The binder covers a largely helical surface of a death-on-curing family toxin from Alteromonas, part of a type II toxin-antitoxin system. Nonpolar side chains make up much of this surface, with acidic and basic residues along its margins.

Target sequence: MEEVEGIRYLDVDDIIECNKKALAVTPLESFAILDRGKLESAQARPSRLRYYEQCEDVFYLAAAVFISINKAHAFENANKRTGFLASQIFLQINGYHFQPMIEDAIDIAVKVASGDEEHNNEFLLSSWFKAFSNLNEDYESSEQQGVRTLTVPK

Starting binder, a 65-residue minibinder: LSDKPPSEWTPEDRREHREAQRRAFKGVKGNEKREKIIMKALQTGDVEDVPEDLREVLYEVARFL

The predicted pose of the binder on its target:
Amino acid sequence: MEEVEGIRYLDVDDIIECNKKALAVTPLESFAILDRGKLESAQARPSRLRYYEQCEDVFYLAAAVFISINKAHAFENANKRTGFLASQIFLQINGYHFQPMIEDAIDIAVKVASGDEEHNNEFLLSSWFKAFSNLNEDYESSEQQGVRTLTVPK
Amino acid sequence: LSDKPPSEWTPEDRREHREAQRRAFKGVKGNEKREKIIMKALQTGDVEDVPEDLREVLYEVARFL
């Protein structure tokens, strides 16, 4: 995991660990990296999106994590689940607890992986991430109500 | 079994996915406590706290996510 200008990112090893955690739930599914180049490209997408679009919205960047991993299909198994875990961990390491409904997560992941143009848009999916995320009170108390108006850490 | 990308699914693959998802949620749908247990296990990868009677359900649900 790396921090760049106040935002924390998963590295390639973190994404691989997400895939291995997903496979722990389904022990009959084997671990393999089918295309390391696609994995490296998917890992780089959120930080490149921030650099080129000057976006500091963690929900927009979480959507980039979700979409890029899901579309890359870099693993033999659990690619959708890996995208889901990685986006959840990305939000968690940036101070948010993401709690979607299971069926919605499955439907959205399938649509992203199938190339649905509407669901391959970080802007549209960021609203879903934002709607089901709350500030994690166990995260460093970087925001307080009534004293100052703060966005989550910048 | 390989995790074929949905973009490569035939119409039969999509049909099988919908039916398998329906079966997997049969024991979870409408049970808020069970849904929370399954979601937590999916989000953490920790299966230690999953009741034995939910482990097969968790496995089936996880395969569709």
């Amino acid at each position: 995991m790396e921090e760049v200008e106040g935002i924390r990112y998963l590295d390639v090893d973190d994404i691989i660990e997400c895939n291995k955690k997903a496979l722990a739930v389904t022990p009959l599914e084997s671990f393999a990296i089918l295309d390391r180049g696609k994995l490296e490209s998917a890992q780089a997408r959120p930080s490149r999106l921030r650099y080129y679009e000057q976006c500091e919205d963690v929900f927009y960047l979480a959507a980039a994590v979700f979409i890029s991993i899901n579309k890359a299909h870099a693993f033999e198994n659990a690619n959708k689940r890996t995208g889901f875990l990685a986006s959840q961990i990305f939000l968690q390491i940036n101070g948010y607890h993401f709690q979607p409904m299971i069926e919605d997560a499955i439907d959205i992941a399938v649509k992203v992986a199938s190339g649905d143009e509407e669901h391959n848009n970080e802007f549209l999916l960021s609203s879903w991430f934002k709607a089901f995320s709350n500030l994690n009170e166990d995260y460093e108390s970087s925001e307080q109500q009534g004293v100052r108006t703060l966005t989550v850490p910048k | 079994l390989s995790d074929k990308p949905p973009s490569e699914w035939t119409p039969e693959d999509r049909r099988e996915h919908r039916e398998a998802q329906r079966r997997a949620f049969k024991g979870v749908k409408g049970n808020e406590k069970r849904e929370k247990i399954i979601m937590k296990a999916l989000q953490t990868g920790d299966v230690e706290d999953v009741p034995e009677d939910l482990r097969e359900v968790l496995y089936e649900v996880a395969r569709f996510l």

All structures and outcomes here are computed, with no measured affinity behind them. Each variant edits the reference, meaning the best design so far, and is compared with it.

The first variant combines L58Y and A62E in the binder's third helix, where Leu58 rests on target Val25 and the backbone of Ala62 hydrogen-bonds to target Arg81. Predicted binding is weaker, and the pair is dropped. The variant has no reliable docked position. Either larger, more polar side chain could crowd this patch, but their effects cannot be separated.

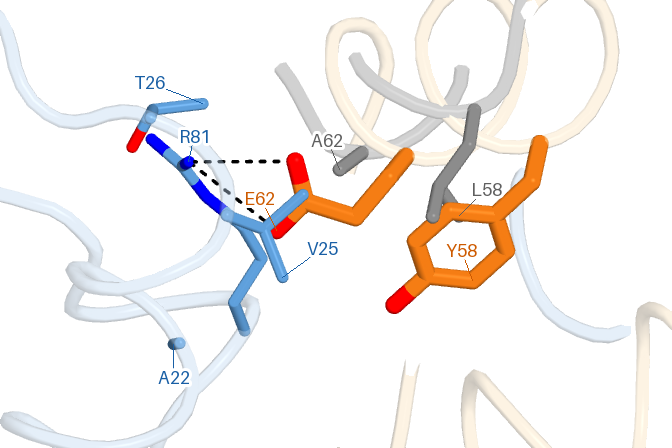
L58Y and A62E near target Ala22, Val25, Thr26 and Arg81, with old side chains gray, new ones orange and target residues blue. The close-ups each come from a single predicted structure, whose polar contacts are dashed; the text counts only contacts that most of the models share.

L1R and Y59F alter the binder's loop residue Leu1, which has no lasting target contact, and its third-helix Tyr59, which lies against target Thr26. Predicted binding is about the same, so the reference stays. Arg1 also remains free, Phe59 keeps the Thr26 contact, and the backbone of binder Gln43 gains a hydrogen bond to target Gln88. The tyrosine hydroxyl appears dispensable.

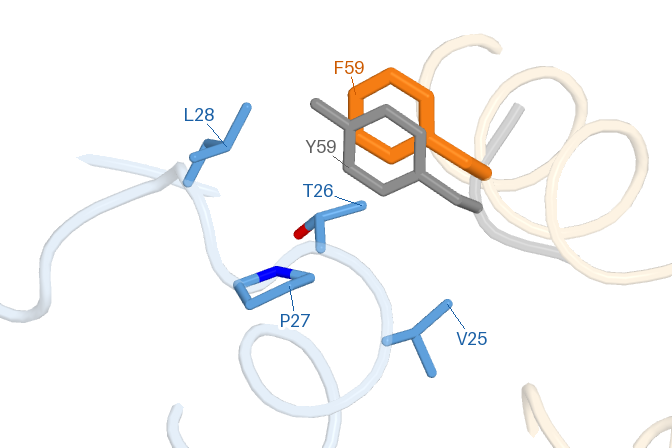
Y59F beside target Val25, Thr26, Pro27 and Leu28.

Q21N shortens a glutamine in the binder's first helix that only grazes target Glu103, Ile106 and Asp107. The edit is expected to hurt and is not kept. No dependable pose emerges. Asparagine has less reach and suits helices less well, either of which might matter, though such faint original contacts explain little.

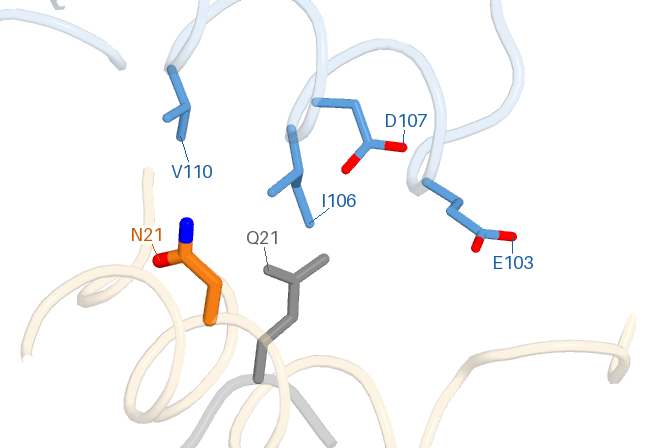
Q21N with target Glu103, Ile106, Asp107 and Val110.

S7Y replaces a binder loop serine that sits against target Ser114. The variant performs on a par with the reference in silico and is set aside. Tyr7 touches the same serine, suggesting that this edge has room for a ring but little to offer it.

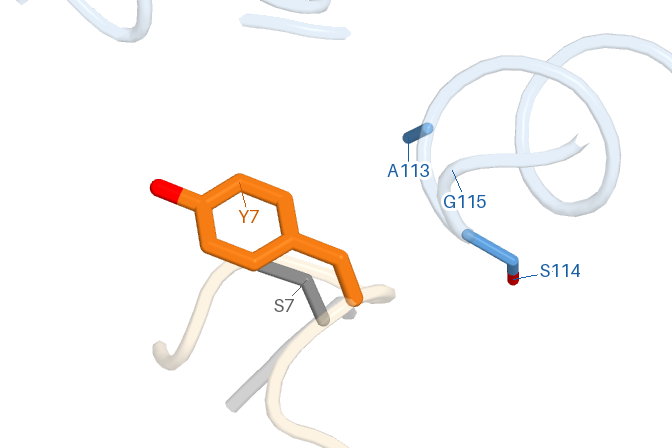
S7Y next to target Ala113, Ser114 and Gly115.

A62V adds a branched side chain where the binder's backbone bonds to target Arg81. The edit is computed to be neutral, and alanine stays. Val62 leans on target Val25, Thr26 and Arg81, while binder Gln21 picks up target Glu103 and Asp107, and binder Val61 meets target Ile102. Losing the backbone bond and the contact between binder Tyr59 and target Thr26 may cancel these gains.

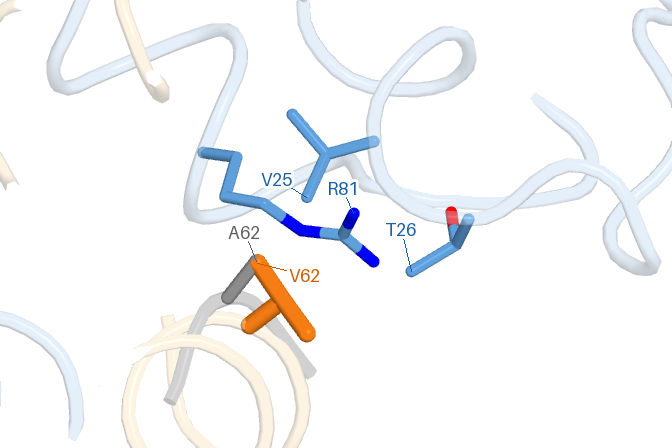
A62V among target Val25, Thr26 and Arg81.

F64Y and L65V change the binder's C-terminal end. Phe64 contacts target Ile106, and Leu65 nestles among target Arg81, Phe84, Ala105 and Ile106. The pair underperforms in silico and is discarded. Its placement on the target is uncertain. Valine may underfill the leucine's site, or the added hydroxyl may suit nonpolar surroundings poorly.

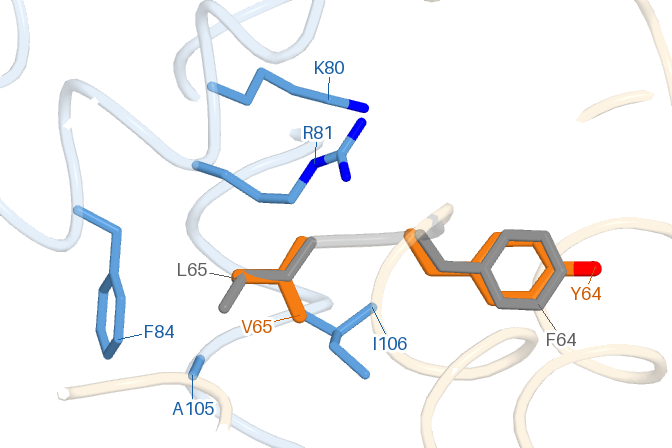
F64Y and L65V with target Lys80, Arg81, Phe84, Ala105 and Ile106.

K29R swaps the basic group on a binder loop residue that makes no persistent target contact. Predicted binding is stronger, and this variant becomes the reference. Arg29 forms a salt bridge with target Glu103, and binder Gln21 now hydrogen-bonds to that glutamate too. Since the charge is unchanged, the benefit probably comes from arginine's longer reach and broad hydrogen-bonding tip.

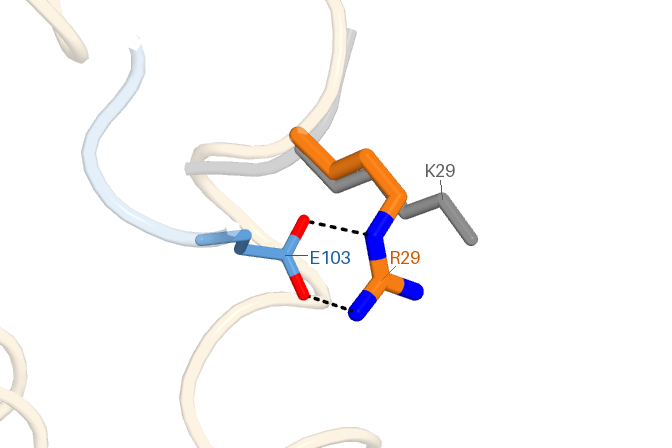
K29R and target Glu103.

D3N removes a negative charge from the binder's opening loop, where Asp3 has no regular partner on the target. Predicted binding holds level, and the edit is not adopted here. Asn3 is equally unattached, which fits the outcome. A new backbone hydrogen bond between binder Leu65 and target Arg81 brings no evident benefit.

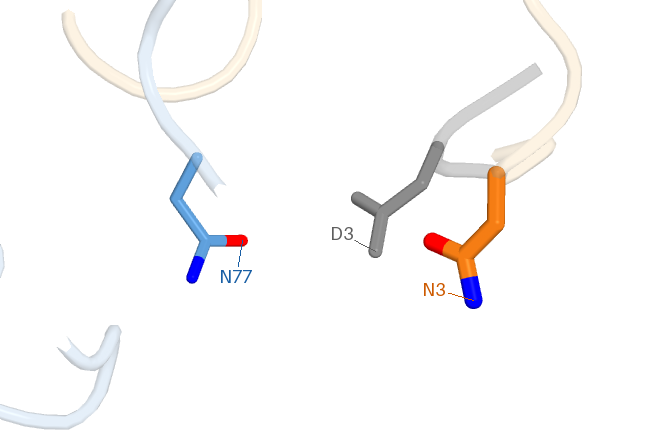
D3N near target Asn77.

R63K comes together with F64Y in the third helix, where binder Arg63 brushes target Thr26 and Phe64 lies on target Ile106. The combination is computed to be unfavorable and is rejected. Lys63 has no stable contact, and Tyr64 only skims target Lys80, Ile106 and Val110. Tyrosine at 64 has now appeared in two unfavorable pairs, which casts suspicion on it without isolating it.

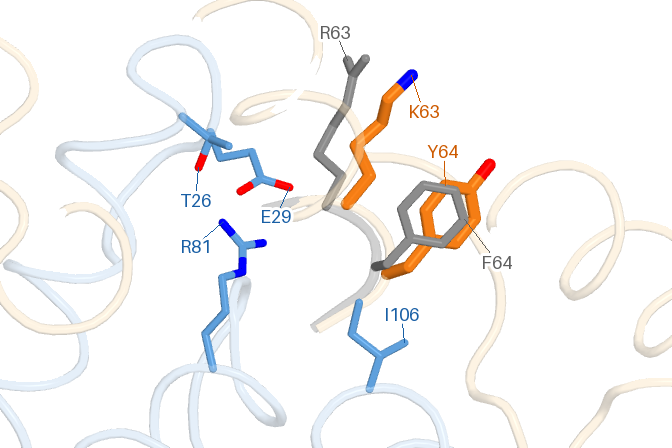
R63K and F64Y with target Thr26, Glu29, Arg81 and Ile106.

F25T removes a ring from the binder's first helix that covers target Ile102, Glu103 and Ile106. The prediction is essentially unchanged, so phenylalanine remains. Thr25 touches and hydrogen-bonds to Glu103, while binder Gln21 loses its bond there. Binder Glu35 settles against target Met101 and Ile102 and bonds to the Ile102 backbone, perhaps making up for the missing ring.

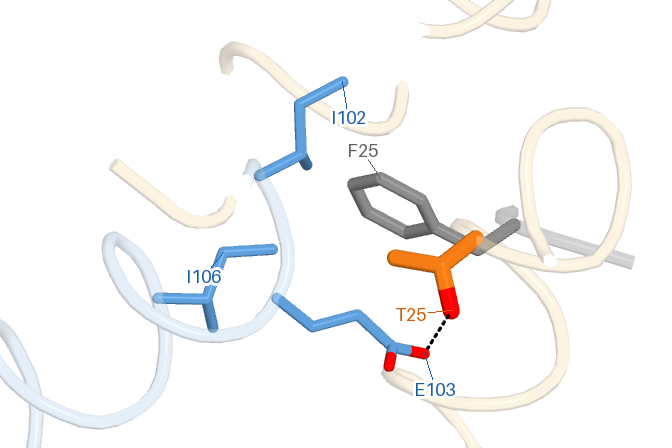
F25T facing target Ile102, Glu103 and Ile106.

G45L puts a side chain on a binder loop glycine that lightly touches target Lys21, Ala24 and Val25. Predicted binding is much weaker, and the reference stands. The variant finds no convincing position on the target. Leucine may collide with the target helix, or the loop may need a backbone conformation that glycine adopts most easily.

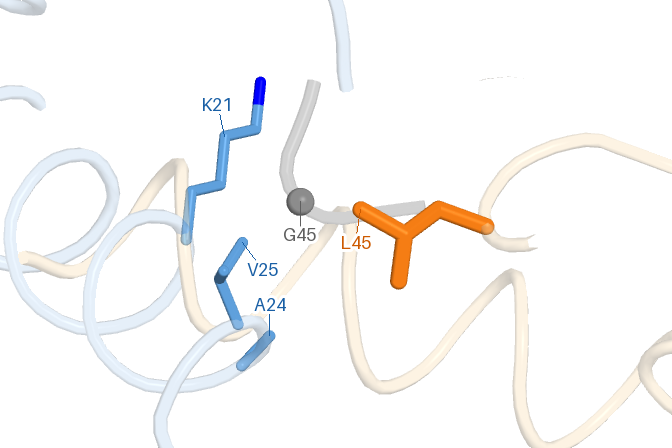
G45L laid onto the earlier design's pose, beside target Lys21, Ala24 and Val25.

F64L exchanges the binder's aromatic ring on target Ile106 for a smaller aliphatic group. The variant outperforms the reference by a wide margin in silico and takes its place. Leu64 touches the same isoleucine, so the contacts alone do not explain the gain. Leucine plausibly fits its branched shape better than a flat ring does, and it also favors helical structure.

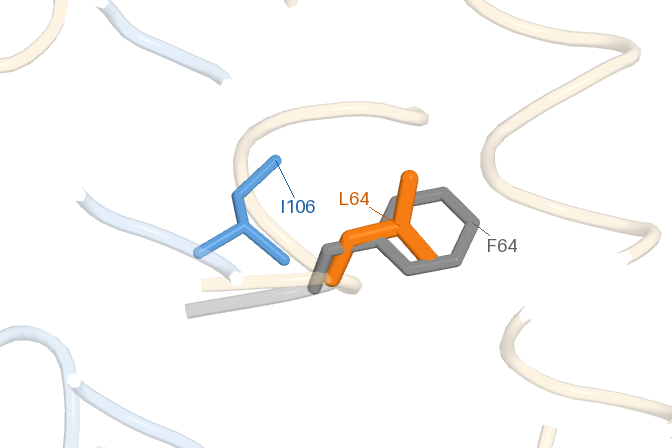
F64L against target Ile106.

Q21K places a positive charge where binder Gln21 now hydrogen-bonds to target Glu103 and Asp107. The edit is expected neither to help nor to hurt, and is left out. Binder Lys21 forms salt bridges with both acids. Elsewhere, binder Pro6 meets target Lys80, and binder Arg63 pairs with target Glu29. Exposed salt bridges may be worth little more than the hydrogen bonds they replace, provided the side chain is long enough to reach.

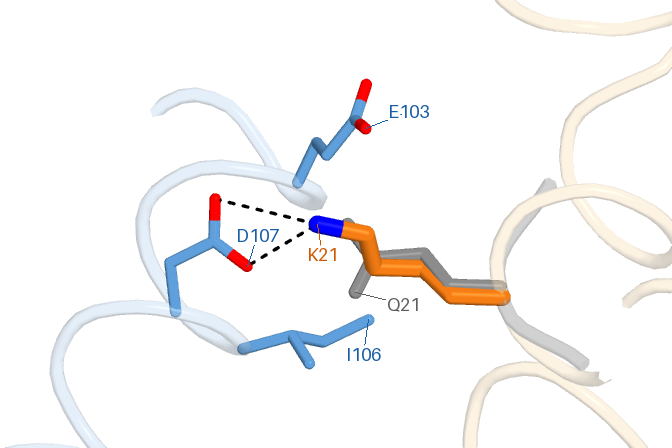
Q21K with target Glu103, Ile106 and Asp107.

F25E substitutes an acid for the binder ring that spans target Ile102, Glu103 and Ile106. It is computed to be strongly unfavorable and goes no further. Glu25 sits against the like charge of Glu103, and binder Gln21 loses its bond to that residue. Binder Glu35 engages target Ile102, much as it does with F25T. Because threonine is tolerated, repulsion is a likelier cause than removal of the ring.

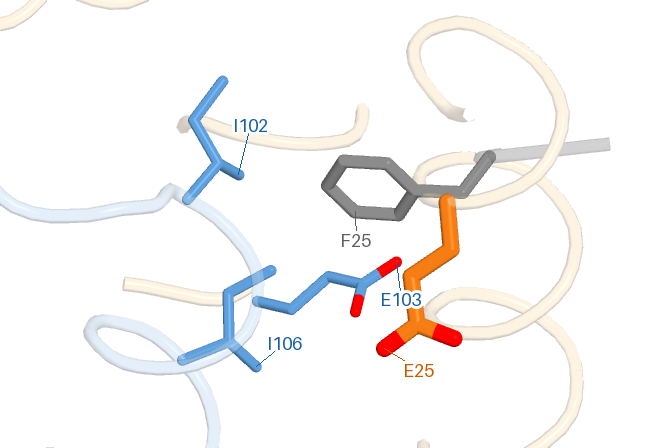
F25E beside target Ile102, Glu103 and Ile106.

F25H and R63W change that same binder phenylalanine along with Arg63, which makes glancing contact with target Thr26, Glu29 and Arg81. The variant underperforms badly in silico and is dropped. His25 keeps only Glu103, and Trp63 just brushes Thr26 and Glu29. Binder Asp3 gains target Asn77 and Ala78, and binder His17 gains target Val110, but binder Gln21 and Arg29 both let go of Glu103. That loss may explain the result, though neither edit can be singled out.

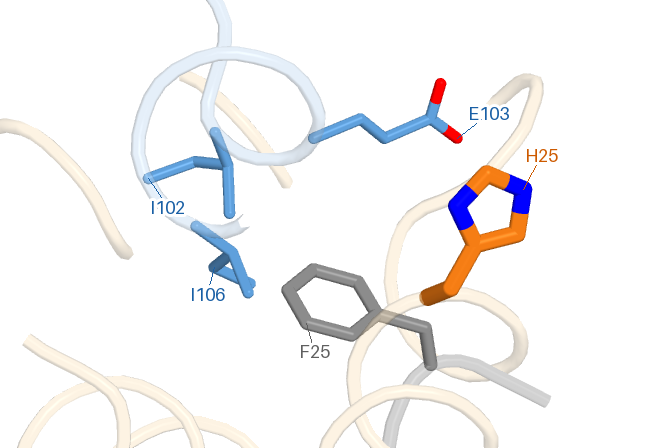
F25H with target Ile102, Glu103 and Ile106.

G45S adds a small polar side chain at the binder glycine that skirts target Lys21, Ala24 and Val25. This is expected to hurt considerably, so glycine stays. Again the binder cannot be placed with confidence. With serine faring as poorly as leucine, the likely constraint is the loop's backbone geometry or a gap too narrow for even a small side chain.

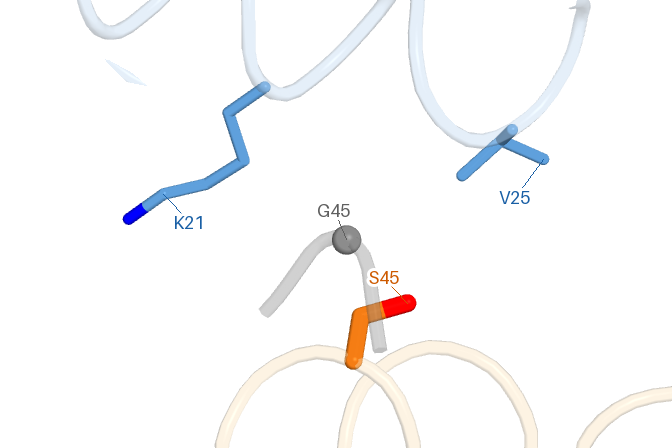
G45S laid onto the earlier design's pose, near target Lys21 and Val25.

D3N returns alongside F25M, changing the binder's unengaged Asp3 and its ring on target Ile102, Glu103 and Ile106. The pair is computed to be favorable, and both edits enter the reference. Asn3 stays free and Met25 rests on Glu103. Binder Glu35 contacts target Met101 and Ile102 and bonds to the Ile102 backbone, while binder Gln21 keeps the Glu103 bond it loses with Thr25, Glu25 and His25. Flexible, uncharged methionine may allow both interactions at once. D3N alone is neutral on an earlier reference, which points toward F25M without proving it.

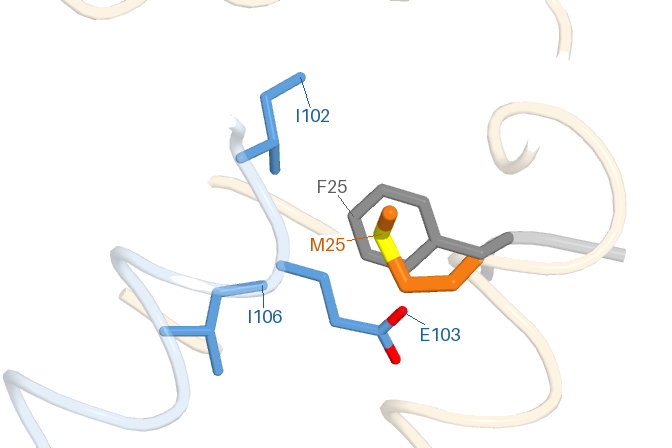
F25M next to target Ile102, Glu103 and Ile106.

H17I replaces a histidine in the binder's first helix that makes only slight contact with target Ile106 and Val110. Predicted binding is far weaker, and the edit is not retained. Ile17 finds no consistent partner. Binder Met25 and Val28 gain target Ile106 and Ile102 respectively, but binder Ser7, Trp9 and Gln21 lose their holds on target Ser114, Val110 and Glu103. Binder Glu35 also comes close to the like charge of Glu103. The branched side chain may shift the helix and its preceding loop.

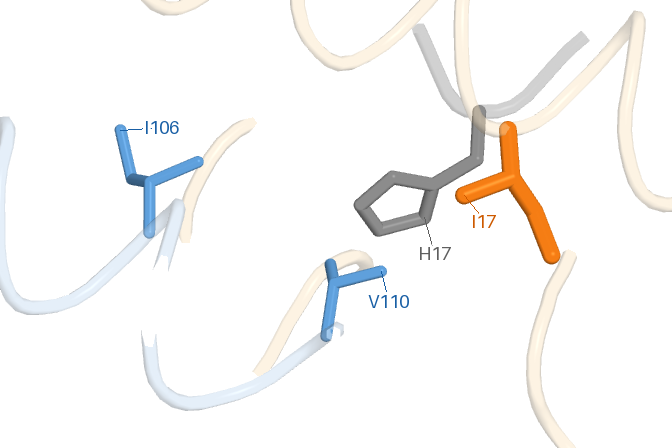
H17I with target Ile106 and Val110.

The best design overall carries D3N, F25M, K29R and F64L. Its predicted binding is much stronger than that of the start, and its interface is modelled with confidence.

Final binder: LSNKPPSEWTPEDRREHREAQRRAMKGVRGNEKREKIIMKALQTGDVEDVPEDLREVLYEVARLL

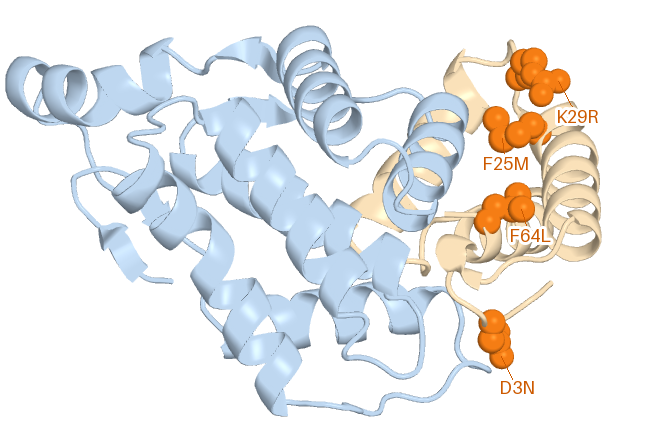
The whole final complex, with the target pale blue, the binder pale orange and the side chains that differ from the start as orange spheres.

The predictions favor nonpolar side chains over target Phe84, Pro100, Ile102, Ala105 and Ile106, supplied by binder Ile38, Met39, Leu64 and Leu65. Leucine at 64 gives the clearest modelled gain. Binder Val47, Leu58 and Tyr59 cover target Val25 and Thr26, while binder Pro6, Ser7 and Trp9 hold the edge from target Val110 to Ser114. Binder Glu35 and Gln43 hydrogen-bond to the target backbone, and the backbone of binder Ala62 bonds to target Arg81. Several of these contacts are untested by any edit.

Around target Glu103 and Asp107, the predictions favor long hydrogen-bond donors, namely arginine at binder position 29 and glutamine or lysine at 21, with an uncharged residue, probably methionine, at 25. They also favor keeping binder Gly45 and His17, although both seem to touch little. The changes to avoid are an acid at 25, a side chain at 45, asparagine at 21, isoleucine at 17 and, less certainly, tyrosine at 64.